The target is a MarR family DNA-binding transcriptional regulator from Betaproteobacteria.

Target sequence: MNFLPTLKNLVLTYQSFEQYSAPHIKSMGLTMTQFDVIATLGNQPPMTCKDLGDKTLVTKGTLTGVLERLHDKGIIHRSVNQADARSQMIGLTKKGQQLFEKVFPEHLQHLEKAFGQLSKQDLNELTNALQKLRAVFINQ

Starting nanobody, numbered sequentially along the chain: QVQLQESGGGLVQAGGSLRLSCAASGSITNFYSMGWYRQAPGKQREFVAISTWVRTEYAGSVKGRFTISRDNAKNTVYLQMNSLEPEDTAVYYCNVVYWLWEYWGQGTQVTVSA

This is the structural model for those sequences.
């Protein structure tokens, strides 16, 4: 069974990424899921909760609670969806947009310090390998 | 969704110039990263140039000859290609990144004759 080292390194790599990324985000006053929502909404027109859920990659199953906490902080607003009264539009407030403009470039620069140690070819090969691996699980 | 429209490819003699354009349409603006890749027949897609919020970077083979630029008001990235050589012949692909979402153009052919 030659796949066990692959499984081990998948888990360890994600854990190492989390240990690198999350403390930086926390130092800026956010959880990783809050950052993902803010990064997704930044510089965008308001969008539906469904659209937001589809575009956030780390916030499965708890998006409602994350949005409630961001709303309580004055970072997002909810408005009526004129096209469908059963749904709401979610957007950044002025405070939320200012927060995005502060934290998003800084976190991307933090990530560049790590990922920048790899060549463009290395990153391309890793991306292709991860997509191939992900496809094995999606087709089940 | 984001749709990318590349233009500006074509046939040019060695030593000539071309300017590629890639306009992004859709609801997303202010991409973190806009860039160019190329693929010659029988070869792997290779990096050419990238413009991010932090830096601009070029492949060594094109540095000094190619210039990437952005017009954020038009949501468009450009590649000015000067002093073209036959080995620059390839399909050139536009690439844009919005947070963790990546989009690719269909490609535009650049052919450089001796």
């Amino acid at each position: 069974m030659n796949f066990l080292p692959t499984l081990k390194n998948l888990v360890l790599t994600y854990q190492s990424f989390e240990q690198y990324s999350a403390p930086h985000i926390k130092s800026m006053g956010l959880t990783m899921t809050q950052f993902d929502v803010i990064a997704t909404l930044g510089n965008q027109p308001p969008m539906t909760c469904k659209d937001l859920g589809d575009k956030t990659l780390v916030t499965k199953g708890t998006l409602t609670g994350v949005l409630e906490r961001l709303h309580d902080k004055g970072i997002i607003h909810r408005s009526v969806n004129q096209a469908d009264a059963r749904s709401q539009m979610i957007g950044l407030t002025k405070k939320g947009q200012q927060l995005f403009e502060k934290v998003f470039p800084e976190h991307l620069q933090h990530l560049e310090k790590a990922f920048g140690q790899l060549s463009k070819q290395d990153l391309n090969e890793l991306t292709n390998a991860l997509q191939k691996l992900r496809a094995v699980f999606i087709n089940q | 969704q984001v749709q990318l429209q590349e233009s500006g490819g074509g046939l040019v003699q060695a030593g000539g110039s071309l300017r590629l354009s890639c306009a992004a349409s859709g609801s997303i603006t202010n991409f973190y990263s806009m860039g160019w890749y190329r693929q010659a027949p029988g070869k792997q897609r290779e990096f050419v140039a990238i413009s991010t919020w932090v830096r601009t970077e070029y492949a060594g083979s094109v540095k000094g000859r190619f210039t990437i630029s952005r017009d954020n008001a038009k949501n468009t990235v450009y590649l000015q290609m000067n002093s073209l050589e036959p080995e620059d012949t390839a399909v050139y692909y536009c690439n844009v990144v919005y947070w963790l979402w990546e989009y690719w153009g269909q490609g535009t052919q650049v052919t450089v004759s001796a």

All structures and binding outcomes here come from prediction, and none has been measured.

## Candidate 1: S27K

Adding S27K to the binder should make no real difference to predicted binding. S27, in CDR1, only grazes the target's Q44 and P45, and lysine finds no steady partner. Little appears to be at stake in this contact, and the starting design remains the parent, the design on which the next candidate is built.

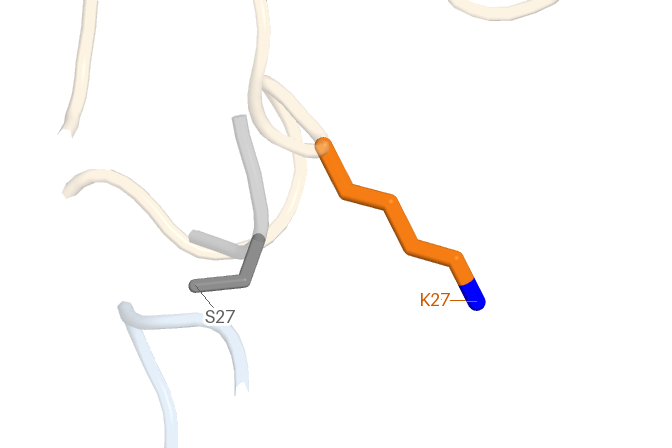
S27K, with the old binder overlaid on the new pose and no target residue near enough to draw; close-ups show old side chains gray, new ones orange and target residues blue. Here and below, any dashes link polar atoms that lie close in one sampled model; the text counts only contacts that most of the models share.

## Candidate 2: R55K and E57D

Applied together, the CDR2 substitutions R55K and E57D are predicted to be neutral for binding. Lysine preserves arginine's salt bridge to the target's E112, while the shorter aspartate gives up a faint contact with target K120. The binder's Y32 loses its hydrogen bond to E112, and its W53 leaves target P105. Keeping the charge pair may be what matters most. Neither substitution is retained.

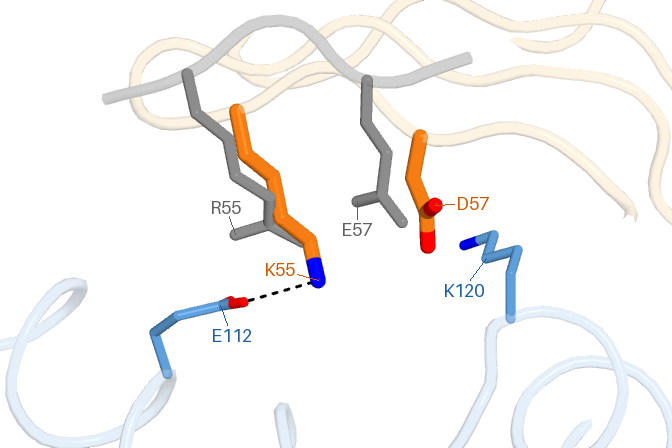
R55K and E57D, with target E112 and K120.

## Candidate 3: E57Q

In the modeled complex, E57Q is an affinity-neutral change. Glutamate and glutamine both merely brush the target's K120, suggesting that the charge contributes little in this parent, which stays unchanged.

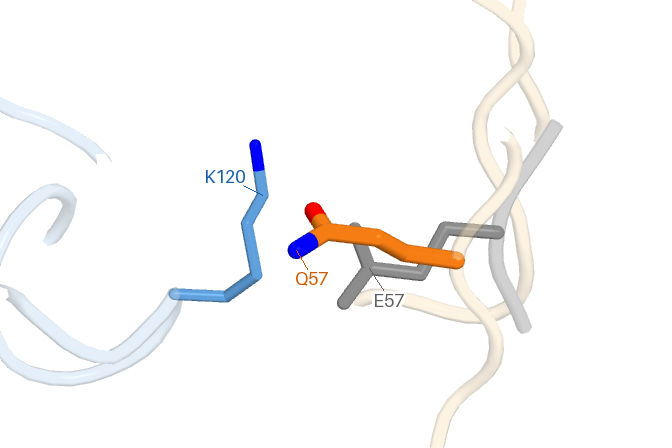
E57Q, with target K120.

## Candidate 4: N30R

The N30R variant is predicted to bind more tightly than the parent. Arginine, like the asparagine before it, makes only glancing contact with the target's N43. The difference lies next door in CDR1, where T29 gains hydrogen bonding to the N43 backbone, including a pairing of main chain with main chain. The benefit may therefore come indirectly, from how the loop sits. N30R is carried forward.

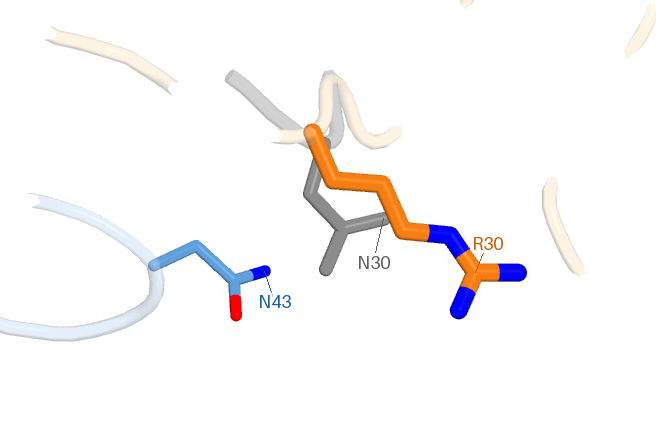
N30R, with target N43.

## Candidate 5: S27G and L100I

Modeled together, S27G and L100I appear to impair binding. In the current parent S27 rests against the target's P45, whereas glycine only skims N43 through P45. In CDR3, isoleucine keeps leucine's contact with target L57, but the neighboring W99 loses its hydrogen bond to target D36. Added flexibility from glycine or branching close to the backbone in isoleucine could be responsible. Both substitutions are dropped.

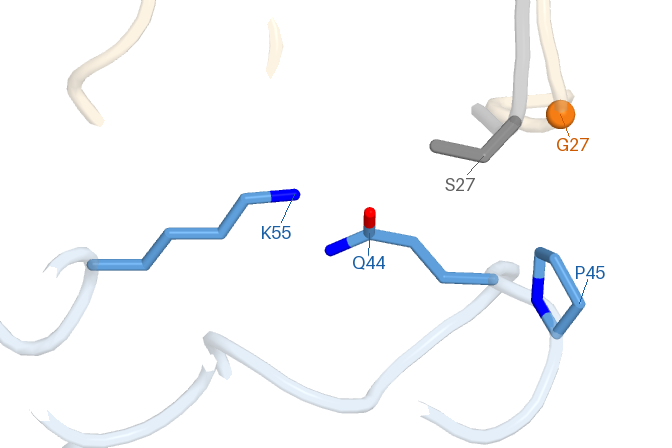
S27G, with target Q44, P45 and K55.

## Candidate 6: W101Q

The prediction for W101Q is a gain in affinity. Glutamine lies against the target's K55 just as tryptophan does, and the binder's Y98 gains packing with target N43 and F104. A slimmer side chain may let CDR3 settle more closely. This seems to outweigh losses in CDR2, where W53, V54 and E57 part from target P105, Q109 and K120, respectively. W101Q joins the parent.

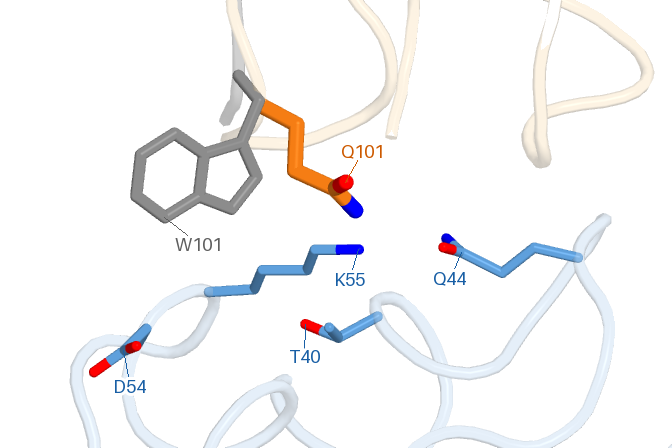
W101Q, with target T40, Q44, D54 and K55.

## Candidate 7: Y98N

Introducing Y98N is expected to weaken binding. The CDR3 tyrosine hydrogen-bonds to the backbone of the target's A39 and G42 and packs against nearby residues, including F100 and F104. Asparagine, though polar, is probably too short for either job, and has only marginal contact with target T40, G42 and Q44. A restored salt bridge from binder E57 to target K120 does not compensate. The parent keeps Y98.

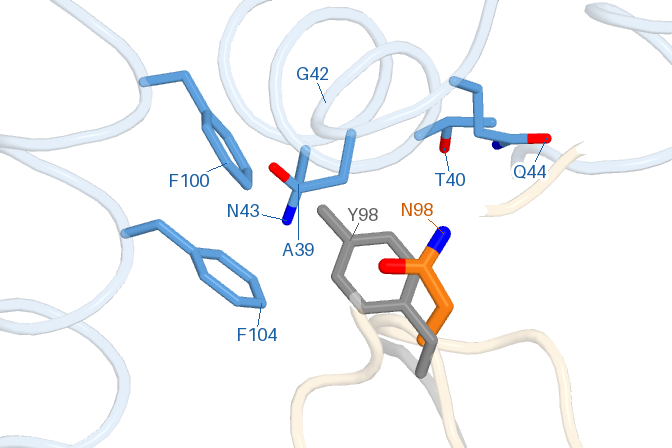
Y98N, with target A39, G42, F100, F104 and their neighbors.

## Candidate 8: V97A and Y98H

The combination of V97A and Y98H is predicted to benefit binding. Histidine keeps tyrosine's hydrogen bonds to the target's A39 and G42 backbone and its packing with F100 and F104, using a smaller ring. Position 97 has no steady target contact as either valine or alanine.

Elsewhere, the binder's R30 gains a backbone hydrogen bond to target N43, Y32 reaches target F104, and W53 reaches target F100. The surfaces may fit more snugly, although the gain cannot be assigned to either substitution alone. Both are carried forward.

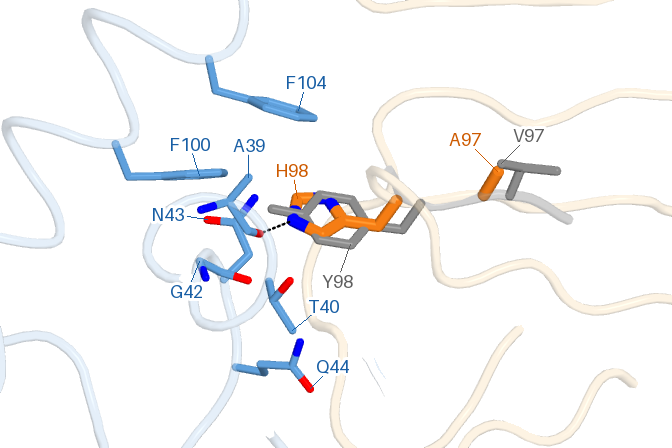
Y98H and V97A, with target A39, G42, F100, F104 and their neighbors.

## Candidate 9: Y32W

Y32W is computed to be an affinity-enhancing change. The CDR1 tyrosine packs against the target's F104 and L108 and hydrogen-bonds to E112. Tryptophan forgoes that bond but extends the packing to P105. Covering this nonpolar helical surface with a broader ring is apparently worth more than the polar contact. Y32W enters the parent.

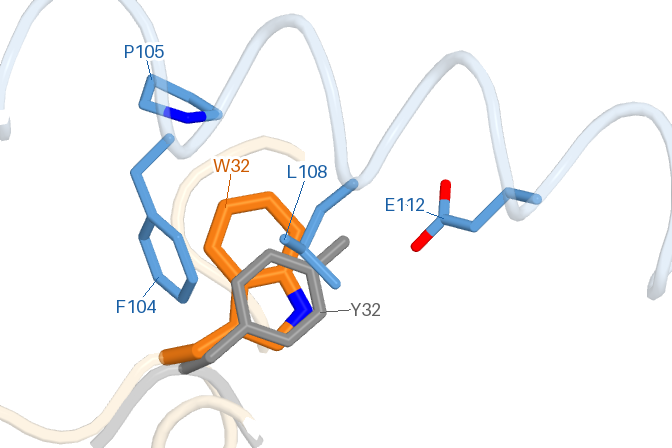
Y32W, with target F104, P105, L108 and E112.

## Candidate 10: T29Y

The T29Y variant is expected to bind about as well as the parent. Tyrosine keeps the main-chain pairing with the target's N43, still makes further hydrogen bonding to that residue, and adds packing on N43 and Q44. The extra contact brings no evident return, perhaps because the shared backbone interaction does the work. T29 stays.

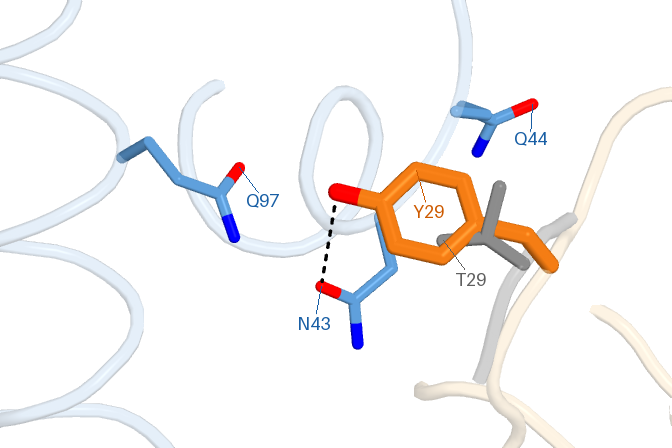
T29Y, with target N43, Q44 and Q97.

## Candidate 11: S27A

In the model, S27A appears to leave binding unaffected. Alanine sits against the target's P45 as serine does, so the hydroxyl seems dispensable. The parent is unchanged.

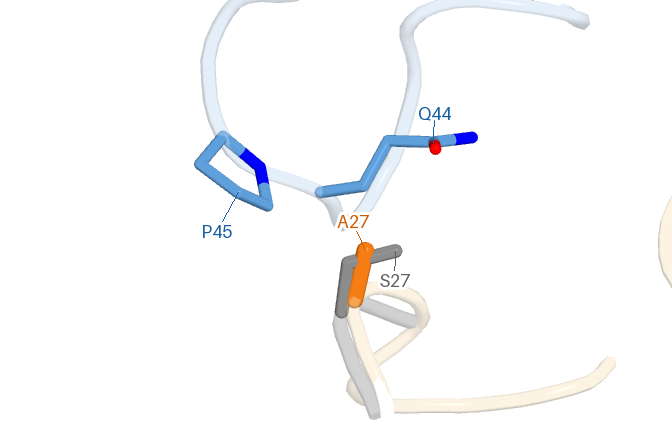
S27A, with target Q44 and P45.

## Candidate 12: H98I

The expectation for H98I is a large loss in affinity. Isoleucine cannot make histidine's side-chain hydrogen bonds to the target's A39 and G42, and it leaves F100 and F104 for Q44. The pose shifts, and binder residues 27 to 29 lose contacts with the target's N43–P45 loop. Histidine thus seems to help position CDR1 as well, and it is kept.

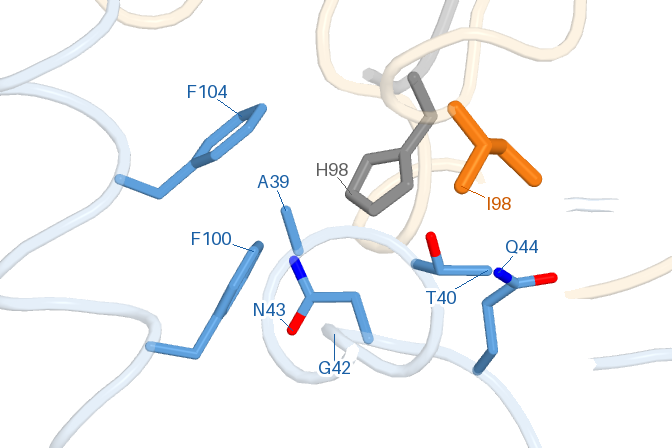
H98I, with target A39, G42, Q44, F100, F104 and their neighbors.

## Candidate 13: V54G and R55Y

Adding V54G and R55Y is predicted to make binding much weaker. The binder's V54 packs against target Q109 and its R55 forms the salt bridge to E112, but neither replacement holds a steady contact. In CDR1, I28 and T29 also lose their grip on target Q44 and N43, while W32 and the CDR3 residue Q101 pick up Q44. Losing the charge pair is a plausible cause, but the glycine may contribute too. Neither is adopted.

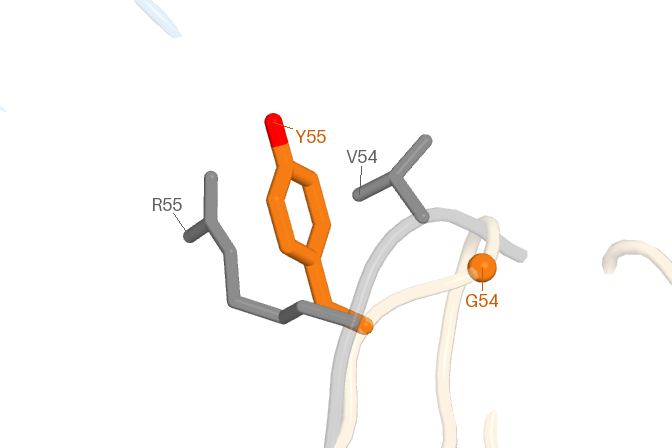
R55Y and V54G, with the old binder overlaid on the new pose and no target residue near enough to draw.

## Candidate 14: W99Y

Applied to this parent, W99Y is predicted to be detrimental to binding. The CDR3 tryptophan spans the target's F35, A39, F104, L108 and L111 while hydrogen-bonding to D36. Tyrosine keeps that bond but no longer reaches the leucines, and the binder's Q101 loses a hydrogen bond to the target's T40 backbone. The smaller ring probably underfills this hydrophobic site, so W99 remains.

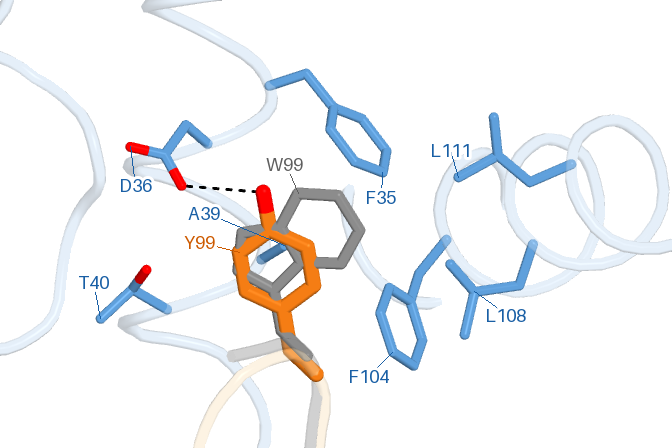
W99Y, with target F35, D36, A39, T40, F104, L108 and L111.

## Candidate 15: R55V

In the predicted complex, R55V is a strongly affinity-reducing change. Short and uncharged, valine loses the salt bridge to the target's E112 and finds no other partner. CDR1 again rearranges, with T29 and R30 losing backbone hydrogen bonds to target N43. Here position 55 changes alone, supporting the inference that the charge pair steadies the wider interface and that lysine was tolerated because it preserved the pair. R55 is retained.

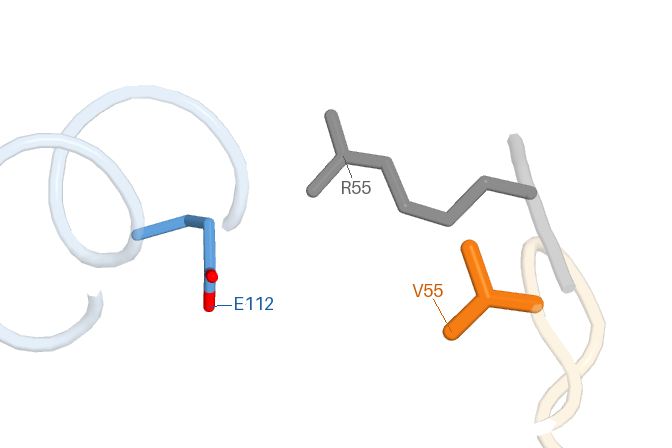
R55V, with target E112.

## Candidate 16: H98F

The H98F variant is predicted to bind far less tightly than the parent. Phenylalanine keeps the packing with the target's F100 and F104 but cannot hydrogen-bond to the backbone of A39 and G42. Binder I28 and Q101 also lose their contacts with target Q44 and T40. An aromatic ring alone seems insufficient, since tyrosine and histidine both supply a polar group as well. H98 stays.

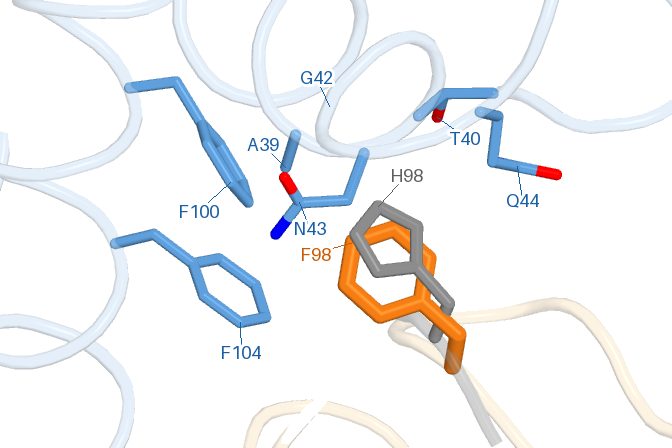
H98F, with target A39, G42, F100, F104 and their neighbors.

## What the target favors

The best design is candidate 9, which carries N30R, Y32W, V97A, Y98H and W101Q. It is predicted to bind far better than the starting nanobody, with a confidently modeled interface.

Final sequence: QVQLQESGGGLVQAGGSLRLSCAASGSITRFWSMGWYRQAPGKQREFVAISTWVRTEYAGSVKGRFTISRDNAKNTVYLQMNSLEPEDTAVYYCNVAHWLQEYWGQGTQVTVSA

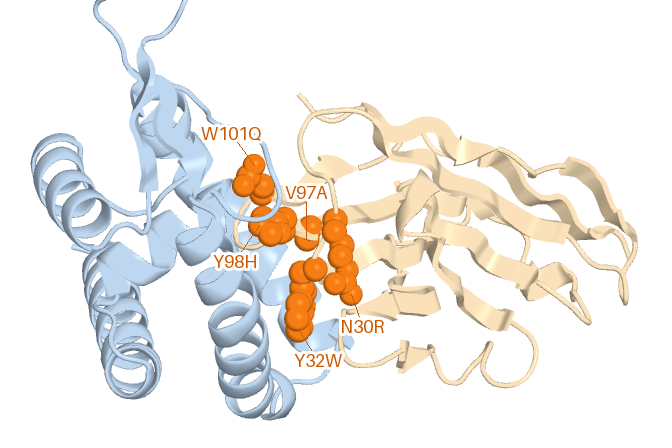
The final complex, with the target pale blue, the binder pale orange and side chains that differ from the start as orange spheres.

The predictions favor an interface carried by binder positions 32, 55, 98 and 99. Tryptophan is preferred to tyrosine at 32 and 99, where it covers the target's nonpolar surface around F104 and L108. Position 98 calls for a ring that can also donate a hydrogen bond, such as histidine or tyrosine, to reach the target's A39 and G42 backbone. Position 55 calls for a long, positively charged side chain opposite target E112.

Around this core, the models favor arginine at 30, with CDR1 hydrogen-bonded to target N43, and glutamine over tryptophan at 101. Binder positions 27, 29 and 57 tolerate some variation. The substitutions to avoid are those that remove the charge at 55, put a short or purely nonpolar side chain at 98, or shrink the ring at 99, along with the pairing of S27G and L100I.